Redesigning a minibinder for a Hymenobacter STAS/SEC14 protein

The target was a STAS/SEC14 domain-containing protein from Hymenobacter.

Target sequence, possibly one domain of the protein: MSSAPEVVSYENEAGSLYSLPAGYLHLVWQTGPPRPEKAMREVFEQALQLLQQTGYPRLLTDHRQLTTYGDDVVGWLLADWLPRVVPTRLLQRVALMGSSRLTVRLQADYLFREAGARYGLQSRCFGTGNMPEALTWLLSPP

Starting binder: HMTEEEVERQADEAVKRLKRAARLHYGPGTEVSDDLEAEYRDWARRMLRSGQGELLLAIIEFNEAQ

This is the structural model for those sequences.
């Protein structure tokens, strides 16, 4: 298993985005700036482009180093980004590696439950040490 | 367009509810540290100041119902 992040599809101060040959996107969030909103939205816009380019409808999003969404990213995801990627079937499944920061977890839990309820996104959260389990689930057959 | 006084009042209420939600999530004996409480208050203030009070409330209500 390669863990070398030297080849990345997009990266900024909020995170890094990769396309993996096993057929999924991998998004790793960093402990970013105090106001990460613009940088986070940029990563999500690049993720939309990569979903289109690869046709891979499965995303592993890693929140383990994420300390804040900022003020408006959750609202923006629900109102704008998710409606562009989930009803269109560009994104169908998300595995989430949960943050140690409780405010991030509360927001992520709400976000992904609402994404399922509003748009039909399939999602599941995994603990810090459960990356192999997350990938097994993410790549499992429909 | 909330005044700062109203922001503080609503943040105080949000913090009480978030502390309760944390105890429900992690068990009744869970201590909410001063650092965690400050994090909740800062987050609530930011959400209220950015006009996202309804979203803050929805997140709180969702987590209380867990």
């Amino acid at each position: 298993m390669s863990s070398a992040p030297e080849v990345v599809s997009y990266e900024n101060e909020a995170g890094s985005l990769y396309s993996l040959p096993a057929g999924y996107l991998h998004l790793v969030w960093q402990t970013g700036p105090p106001r990460p909103e613009k940088a986070m939205r940029e990563v999500f816009e690049q993720a939309l482009q990569l979903l289109q380019q690869t046709g891979y409808p499965r995303l592993l999003t890693d929140h383990r180093q994420l300390t804040t969404y900022g003020d408006d990213v959750v609202g923006w995801l629900l109102a704008d980004w998710l409606p562009r990627v989930v009803p269109t079937r560009l994104l169908q499944r998300v595995a989430l590696m949960g943050s140690s920061r409780l405010t991030v977890r509360l927001q992520a839990d709400y976000l992904f439950r609402e994404a399922g309820a509003r748009y039909g996104l399939q999602s599941r959260c995994f603990g810090t040490g459960n990356m192999p389990e997350a990938l097994t689930w993410l790549l499992s057959p429909p | 367009h909330m005044t700062e006084e109203e922001v503080e009042r609503q943040a105080d209420e949000a913090v009480k509810r978030l502390k309760r939600a944390a105890r429900l999530h992690y068990g009744p004996g869970t201590e909410v540290s001063d650092d965690l409480e400050a994090e909740y208050r800062d987050w609530a203030r930011r959400m209220l100041r950015s006009g996202q009070g309804e979203l803050l409330l929805a997140i709180i209500e969702f987590n209380e119902a867990q």

All structures and outcomes here were computed, with each effect judged by comparing predicted interfaces rather than by measurement.

Owing to Glu39Tyr, Gln52Arg and Ile59Tyr in the binder, the predicted complex weakened sharply relative to the parent (the best design so far, here the starting one). Glu39 had formed a salt bridge with target Arg101, Gln52 had hydrogen-bonded to the backbone of target Asp71, and Ile59 had nestled against target Leu106, Gln107 and Tyr110. The variant had no reliable pose, so lost charge pairing and crowding are only possible explanations.

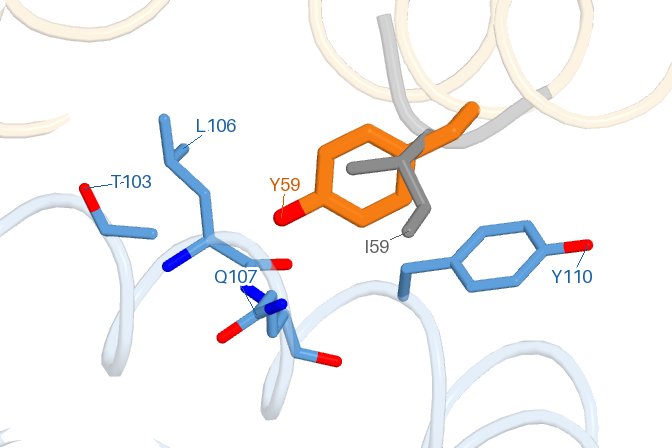
Ile59Tyr near target Thr103, Leu106, Gln107 and Tyr110, with the old side chain gray, the new one orange and target residues blue. Throughout, dashed lines are the polar contacts of just the one model drawn; the text goes by what most predictions agree on, which may be fewer bonds.

The Trp43Tyr variant had far lower predicted affinity than the parent. Trp43, in the binder's second helix, had rested against target Gln107, and with tyrosine there the binder could not be placed with confidence. Both residues are aromatic, so tryptophan's broader ring system may be what this spot needs.

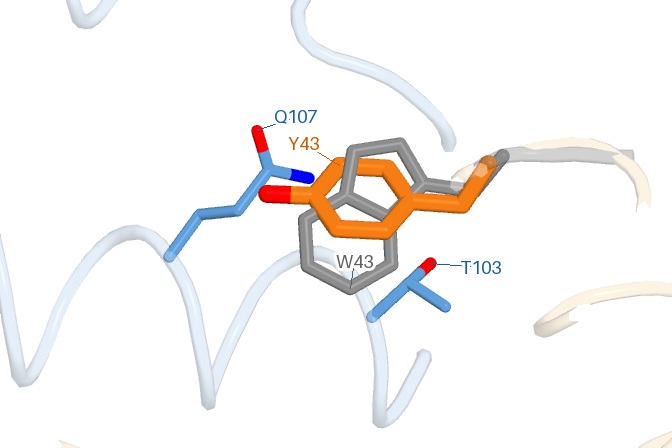
Trp43Tyr near target Thr103 and Gln107, with the variant overlaid on the parent's pose.

Assessed against the target, a variant with Trp43Leu, Ile59Arg and Phe62Trp was predicted to bind much less strongly than the parent. Besides removing the tryptophan at 43, it put a charge in place of Ile59 and enlarged Phe62, which had lain against target Asp109, Tyr110 and Arg113. No dependable pose emerged to show which change mattered.

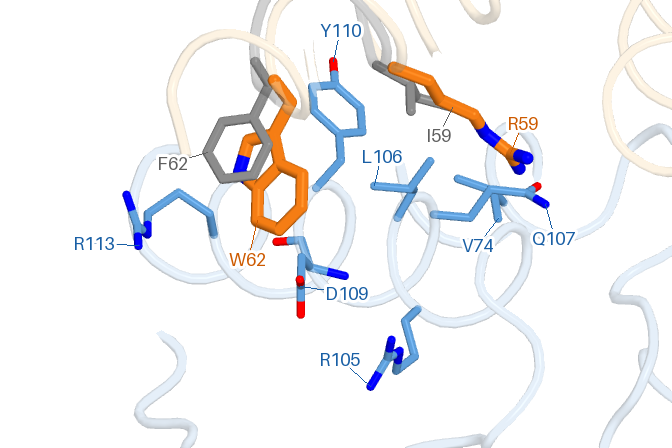
Phe62Trp and Ile59Arg near target Leu106, Gln107, Asp109, Tyr110 and Arg113, overlaid on the parent's pose.

With Gln52Asp, the modelled complex seemed far more loosely bound. Gln52, in the third helix, had touched target Asp72 as well as bonding to the Asp71 backbone. Aspartate cannot donate that hydrogen bond and brings negative charge to an acidic loop. Repulsion is a reasonable inference, though the variant's placement was too uncertain to confirm it.

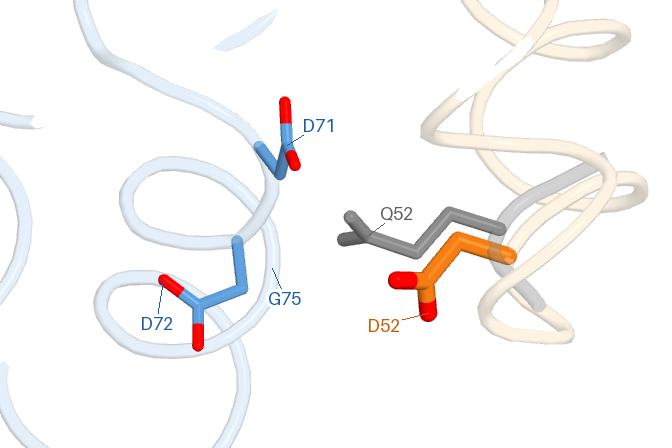
Gln52Asp beside target Asp71, Asp72 and Gly75.

The computation for Tyr40Thr, Phe62Glu and Asn63Val gave much weaker binding and no trustworthy pose. In the parent, Tyr40 covered target Leu102 and Thr103, while Asn63 hydrogen-bonded to the backbone of target Leu106. Two aromatic rings went at once, along with an amide whose bond valine's side chain cannot make, and any of these losses could have contributed.

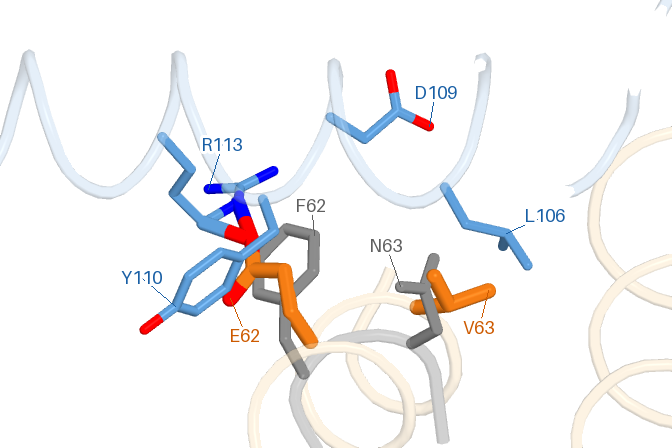
Phe62Glu and Asn63Val near target Leu106, Asp109, Tyr110 and Arg113.

Combining Gln52Leu, Ile59Ala and Asn63Tyr was likely a major setback, and left the docking unresolved. Leucine offered no hydrogen bond to the target's acidic loop, alanine had little bulk to set against target Leu106 and Tyr110, and tyrosine put a large ring where a compact amide had reached the target backbone.

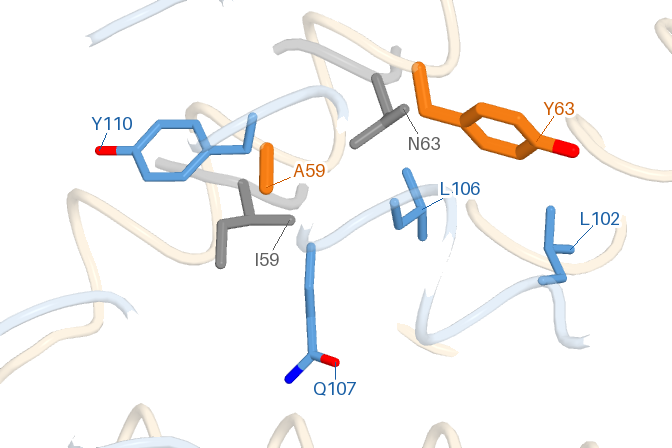
Ile59Ala and Asn63Tyr near target Leu102, Leu106, Gln107 and Tyr110.

As a result of Tyr40His, Trp43His and Asn63Tyr, the predicted complex became far weaker, with no convincing pose. The original rings at 40 and 43 had covered target Leu102, Thr103 and Gln107. Smaller, more polar histidines may cover that surface poorly, but the change at 63 could also have been responsible.

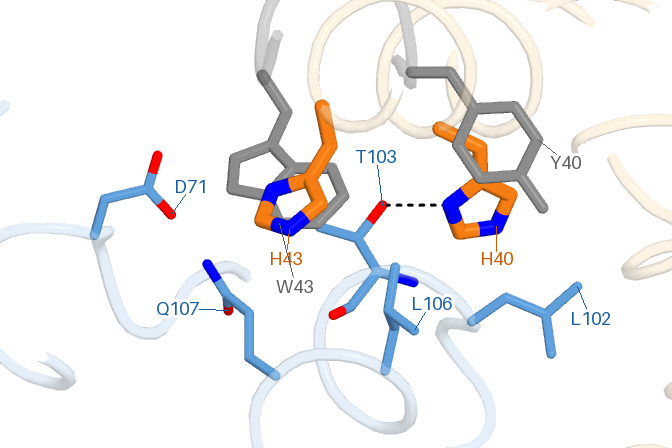
Tyr40His and Trp43His near target Leu102, Thr103, Leu106 and Gln107.

For Met2Leu, predicted affinity rose above the parent's, and this variant became the new parent. Neither residue at this position, near the binder's N-terminus, made steady contact with the target. Elsewhere, binder His25 gained contact with target Arg105 and binder Tyr26 bonded to the backbone of target Ser100, while binder Glu39 lost its hold on target Thr103. The contacts do not explain how so remote a change helped.

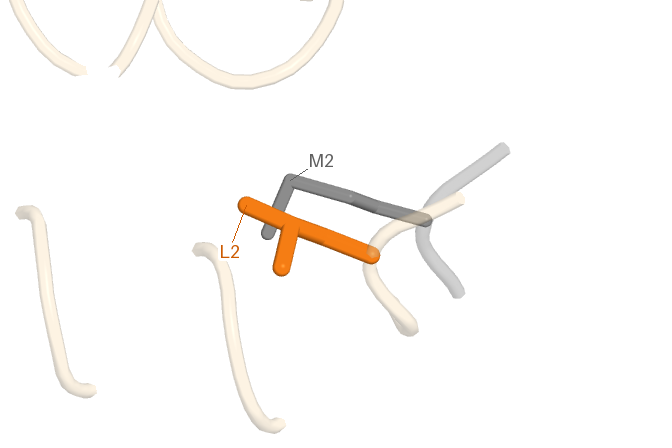
Met2Leu, with no target residue close enough to draw.

A variant carrying Ala22Leu, Tyr40Phe and Phe62His was expected to bind far less strongly than this parent. Leu22 packed against target Leu102, which alanine had only grazed, Phe40 added target Leu106 to its neighbours, and His62 kept the partners of Phe62. However, binder His25 came away from target Leu102 and Arg105, and binder Tyr26 lost its bond to target Ser100. The first helix may have been nudged aside, offsetting the new packing.

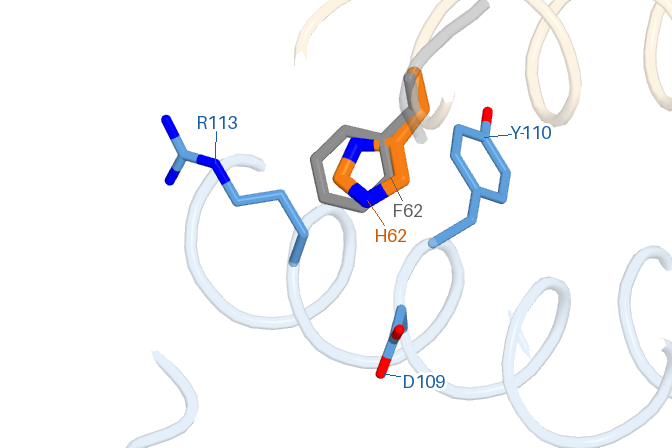
Phe62His against target Asp109, Tyr110 and Arg113.

With Tyr26Phe alone, the complex looked more loosely bound in the prediction. Removing the hydroxyl ended the hydrogen bond to the target Ser100 backbone, although the ring now touched target Arg105 and Leu106 as well as Leu102. Binder His25 traded its packing on target Leu102 and Arg105 for a hydrogen bond to target Asp109. In this setting, the new contacts apparently did not repay the lost ones.

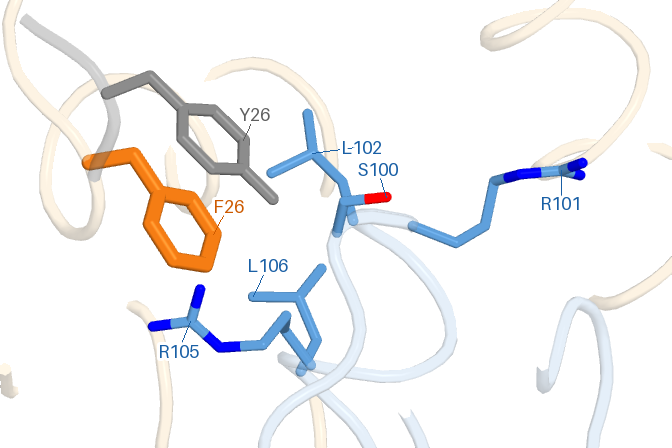
Tyr26Phe near target Ser100, Leu102, Arg105 and Leu106.

Much weaker binding was computed for Leu18Tyr, Glu39Leu and Phe62Val, which yielded no reliable pose. Leu18 had only brushed target Leu102 and Leu106, so tyrosine added bulk at the edge of the interface. Leucine at 39 could not pair with target Arg101, and valine at 62 offered much less surface to target Tyr110.

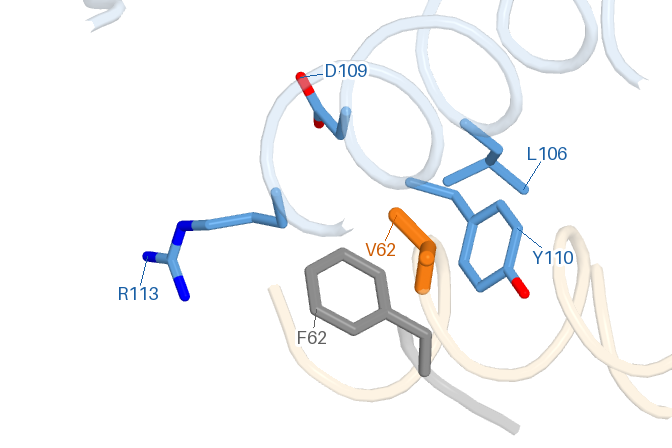
Phe62Val near target Asp109, Tyr110 and Arg113, overlaid on the parent's pose.

Arg46Tyr, Gln52Glu and Ala58Val together were probably a large step backward, and the binder's position became uncertain. Arg46 had formed a salt bridge with target Asp71, and Gln52 by now only skimmed that loop. Removing a positive charge and adding a negative one plausibly made the loop less welcoming. Valine may also have crowded target Tyr110, where Ala58 had fitted.

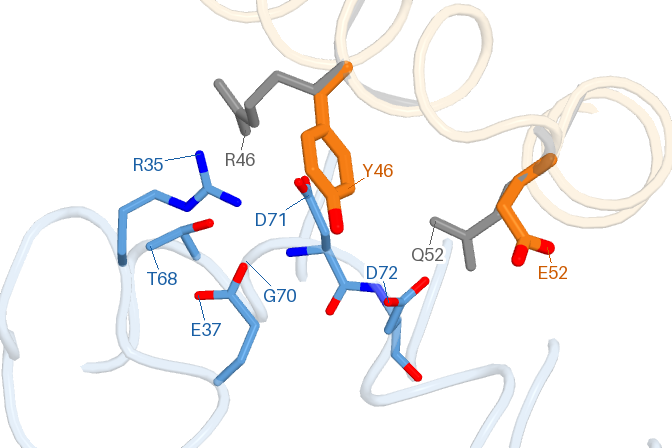
Arg46Tyr and Gln52Glu near target Thr68, Asp71 and Asp72, overlaid on the parent's pose.

Following Ala21Thr, Glu39Asp and Phe62Glu, the modelled complex weakened greatly and had no well-defined pose. Ala21 had scarcely met target Leu102. Aspartate at 39 kept the charge but shortened the reach toward target Arg101, while glutamate at 62 replaced a packing ring with an acid close to target Asp109. Their separate effects remain unknown.

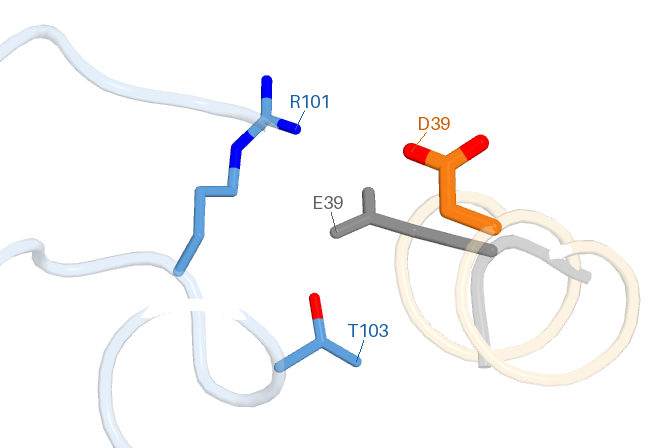
Glu39Asp near target Arg101 and Thr103, overlaid on the parent's pose.

The variant with Tyr26Phe, Gln52Asn and Leu57Glu had much higher predicted affinity than the parent and replaced it, carrying all three substitutions forward. Asn52 hydrogen-bonded to target Asp72, which glutamine had hardly reached. Phe26 packed against target Leu102 and Arg105, while position 57 had no steady target contact before or after. Binder Leu18 also settled onto target Leu102, and binder His25 left target Arg105. Since Tyr26Phe alone had hurt, the gain presumably needed one or both companions. The neutral amide at 52 is an appealing explanation, but it was never tested alone.

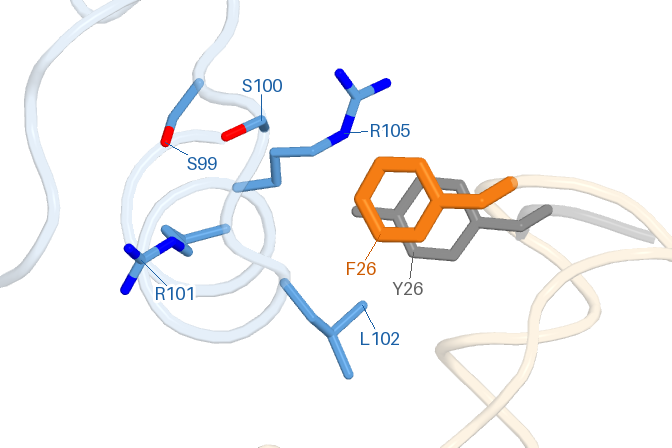
Tyr26Phe near target Ser100, Arg101, Leu102 and Arg105.

When Leu18Asp, Glu39Asp and Ile59Tyr were assessed, the variant was predicted to bind far less strongly than the new parent. Aspartate at 18 put a charge where leucine had met target Leu102, a poor match for a greasy surface. The acid facing target Arg101 was shortened, and a bulky ring replaced the well-surrounded Ile59. Without a credible pose, these remain suspicions.

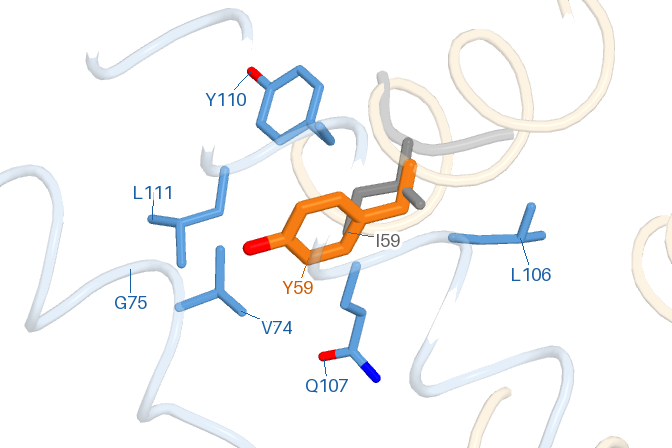
Ile59Tyr near target Leu106, Gln107 and Tyr110, overlaid on the parent's pose.

With His25Gln, the predicted complex appeared much more loosely bound. His25 had packed against target Leu102 and Leu106, whereas glutamine made no lasting contact. Binder Leu18, Ala21 and Phe26 all lost touch with target Leu102, although binder Leu36 and Glu39 gained contacts. The histidine seems to have helped seat the first helix in this parent.

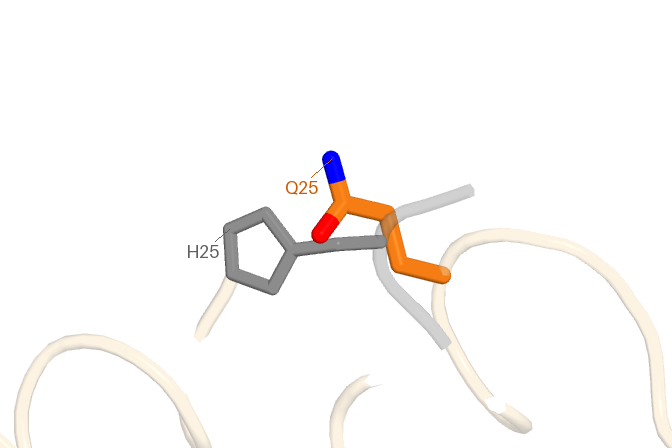
His25Gln, with the parent overlaid on the new pose and no target residue close enough to draw.

For Ala21Leu, His25Gln and Gly29Asp, the computed result was tighter binding, and all three were kept. Leu21 reached target Leu106, whereas alanine had touched target Leu102. Gln25 now packed on target Leu102 and hydrogen-bonded to target Arg105, and binder Asn63 regained its bond to the target Leu106 backbone. Position 29, in a loop, made no steady target contact either way. Leu21 may have taken over histidine's packing on target Leu106, making glutamine viable, though a role for Asp29 cannot be excluded.

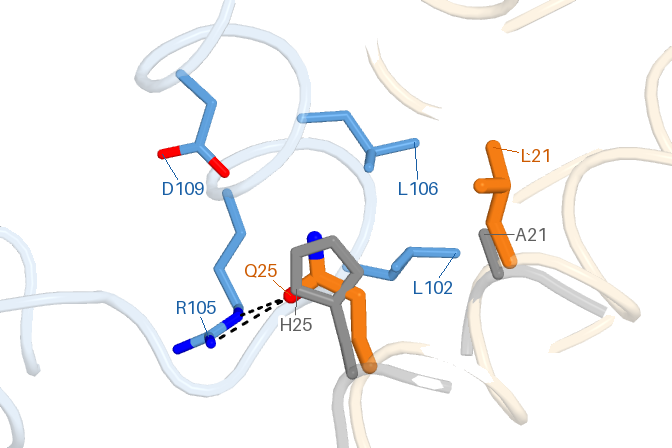
His25Gln and Ala21Leu near target Leu102, Arg105, Leu106 and Asp109.

That variant was the best overall, with a confidently modelled interface and far better predicted binding than the starting design. It carried Met2Leu, Ala21Leu, His25Gln, Tyr26Phe, Gly29Asp, Gln52Asn and Leu57Glu.

Final binder: HLTEEEVERQADEAVKRLKRLARLQFGPDTEVSDDLEAEYRDWARRMLRSGNGELLEAIIEFNEAQ

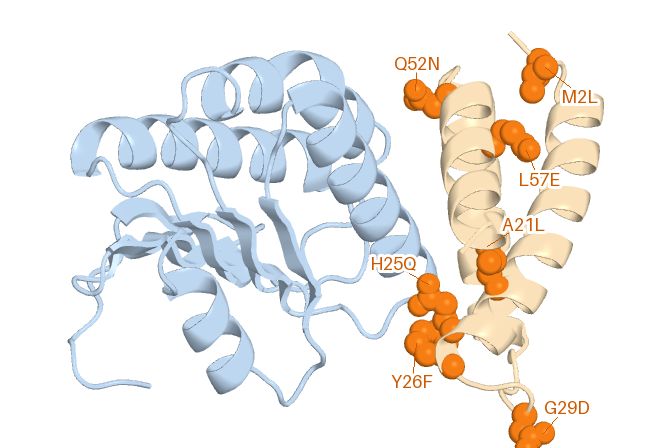
The final complex, with the target pale blue, the binder pale orange and side chains that differ from the start as orange spheres.

The predictions favor a binder that covers the target helix from Leu102 to Arg113 with mostly hydrophobic side chains. Binder Leu18, Phe26 and Tyr40 gathered around target Leu102, Leu21 and Ile59 met target Leu106, and Trp43 lay over target Thr103 and Gln107. Binder Leu55, Ala58, Ile59 and Phe62 enclosed target Tyr110.

Around that core, they favor complementary polar groups: binder Glu39 for target Arg101, Arg46 for target Asp71, and neutral amides at 25, 52 and 63 for target Arg105, Asp72 and the Leu106 backbone.

The clearest things to avoid, by these predictions, are an acid at binder position 52 and a smaller ring in place of Trp43. Replacing binder Glu39, Tyr40, Arg46, Ile59, Phe62 or Asn63 also went badly, but only ever in combinations, so that evidence is weaker. Binder Phe26 and Gln25 each lowered predicted binding when introduced alone, and are favored only together with the substitutions that accompanied them.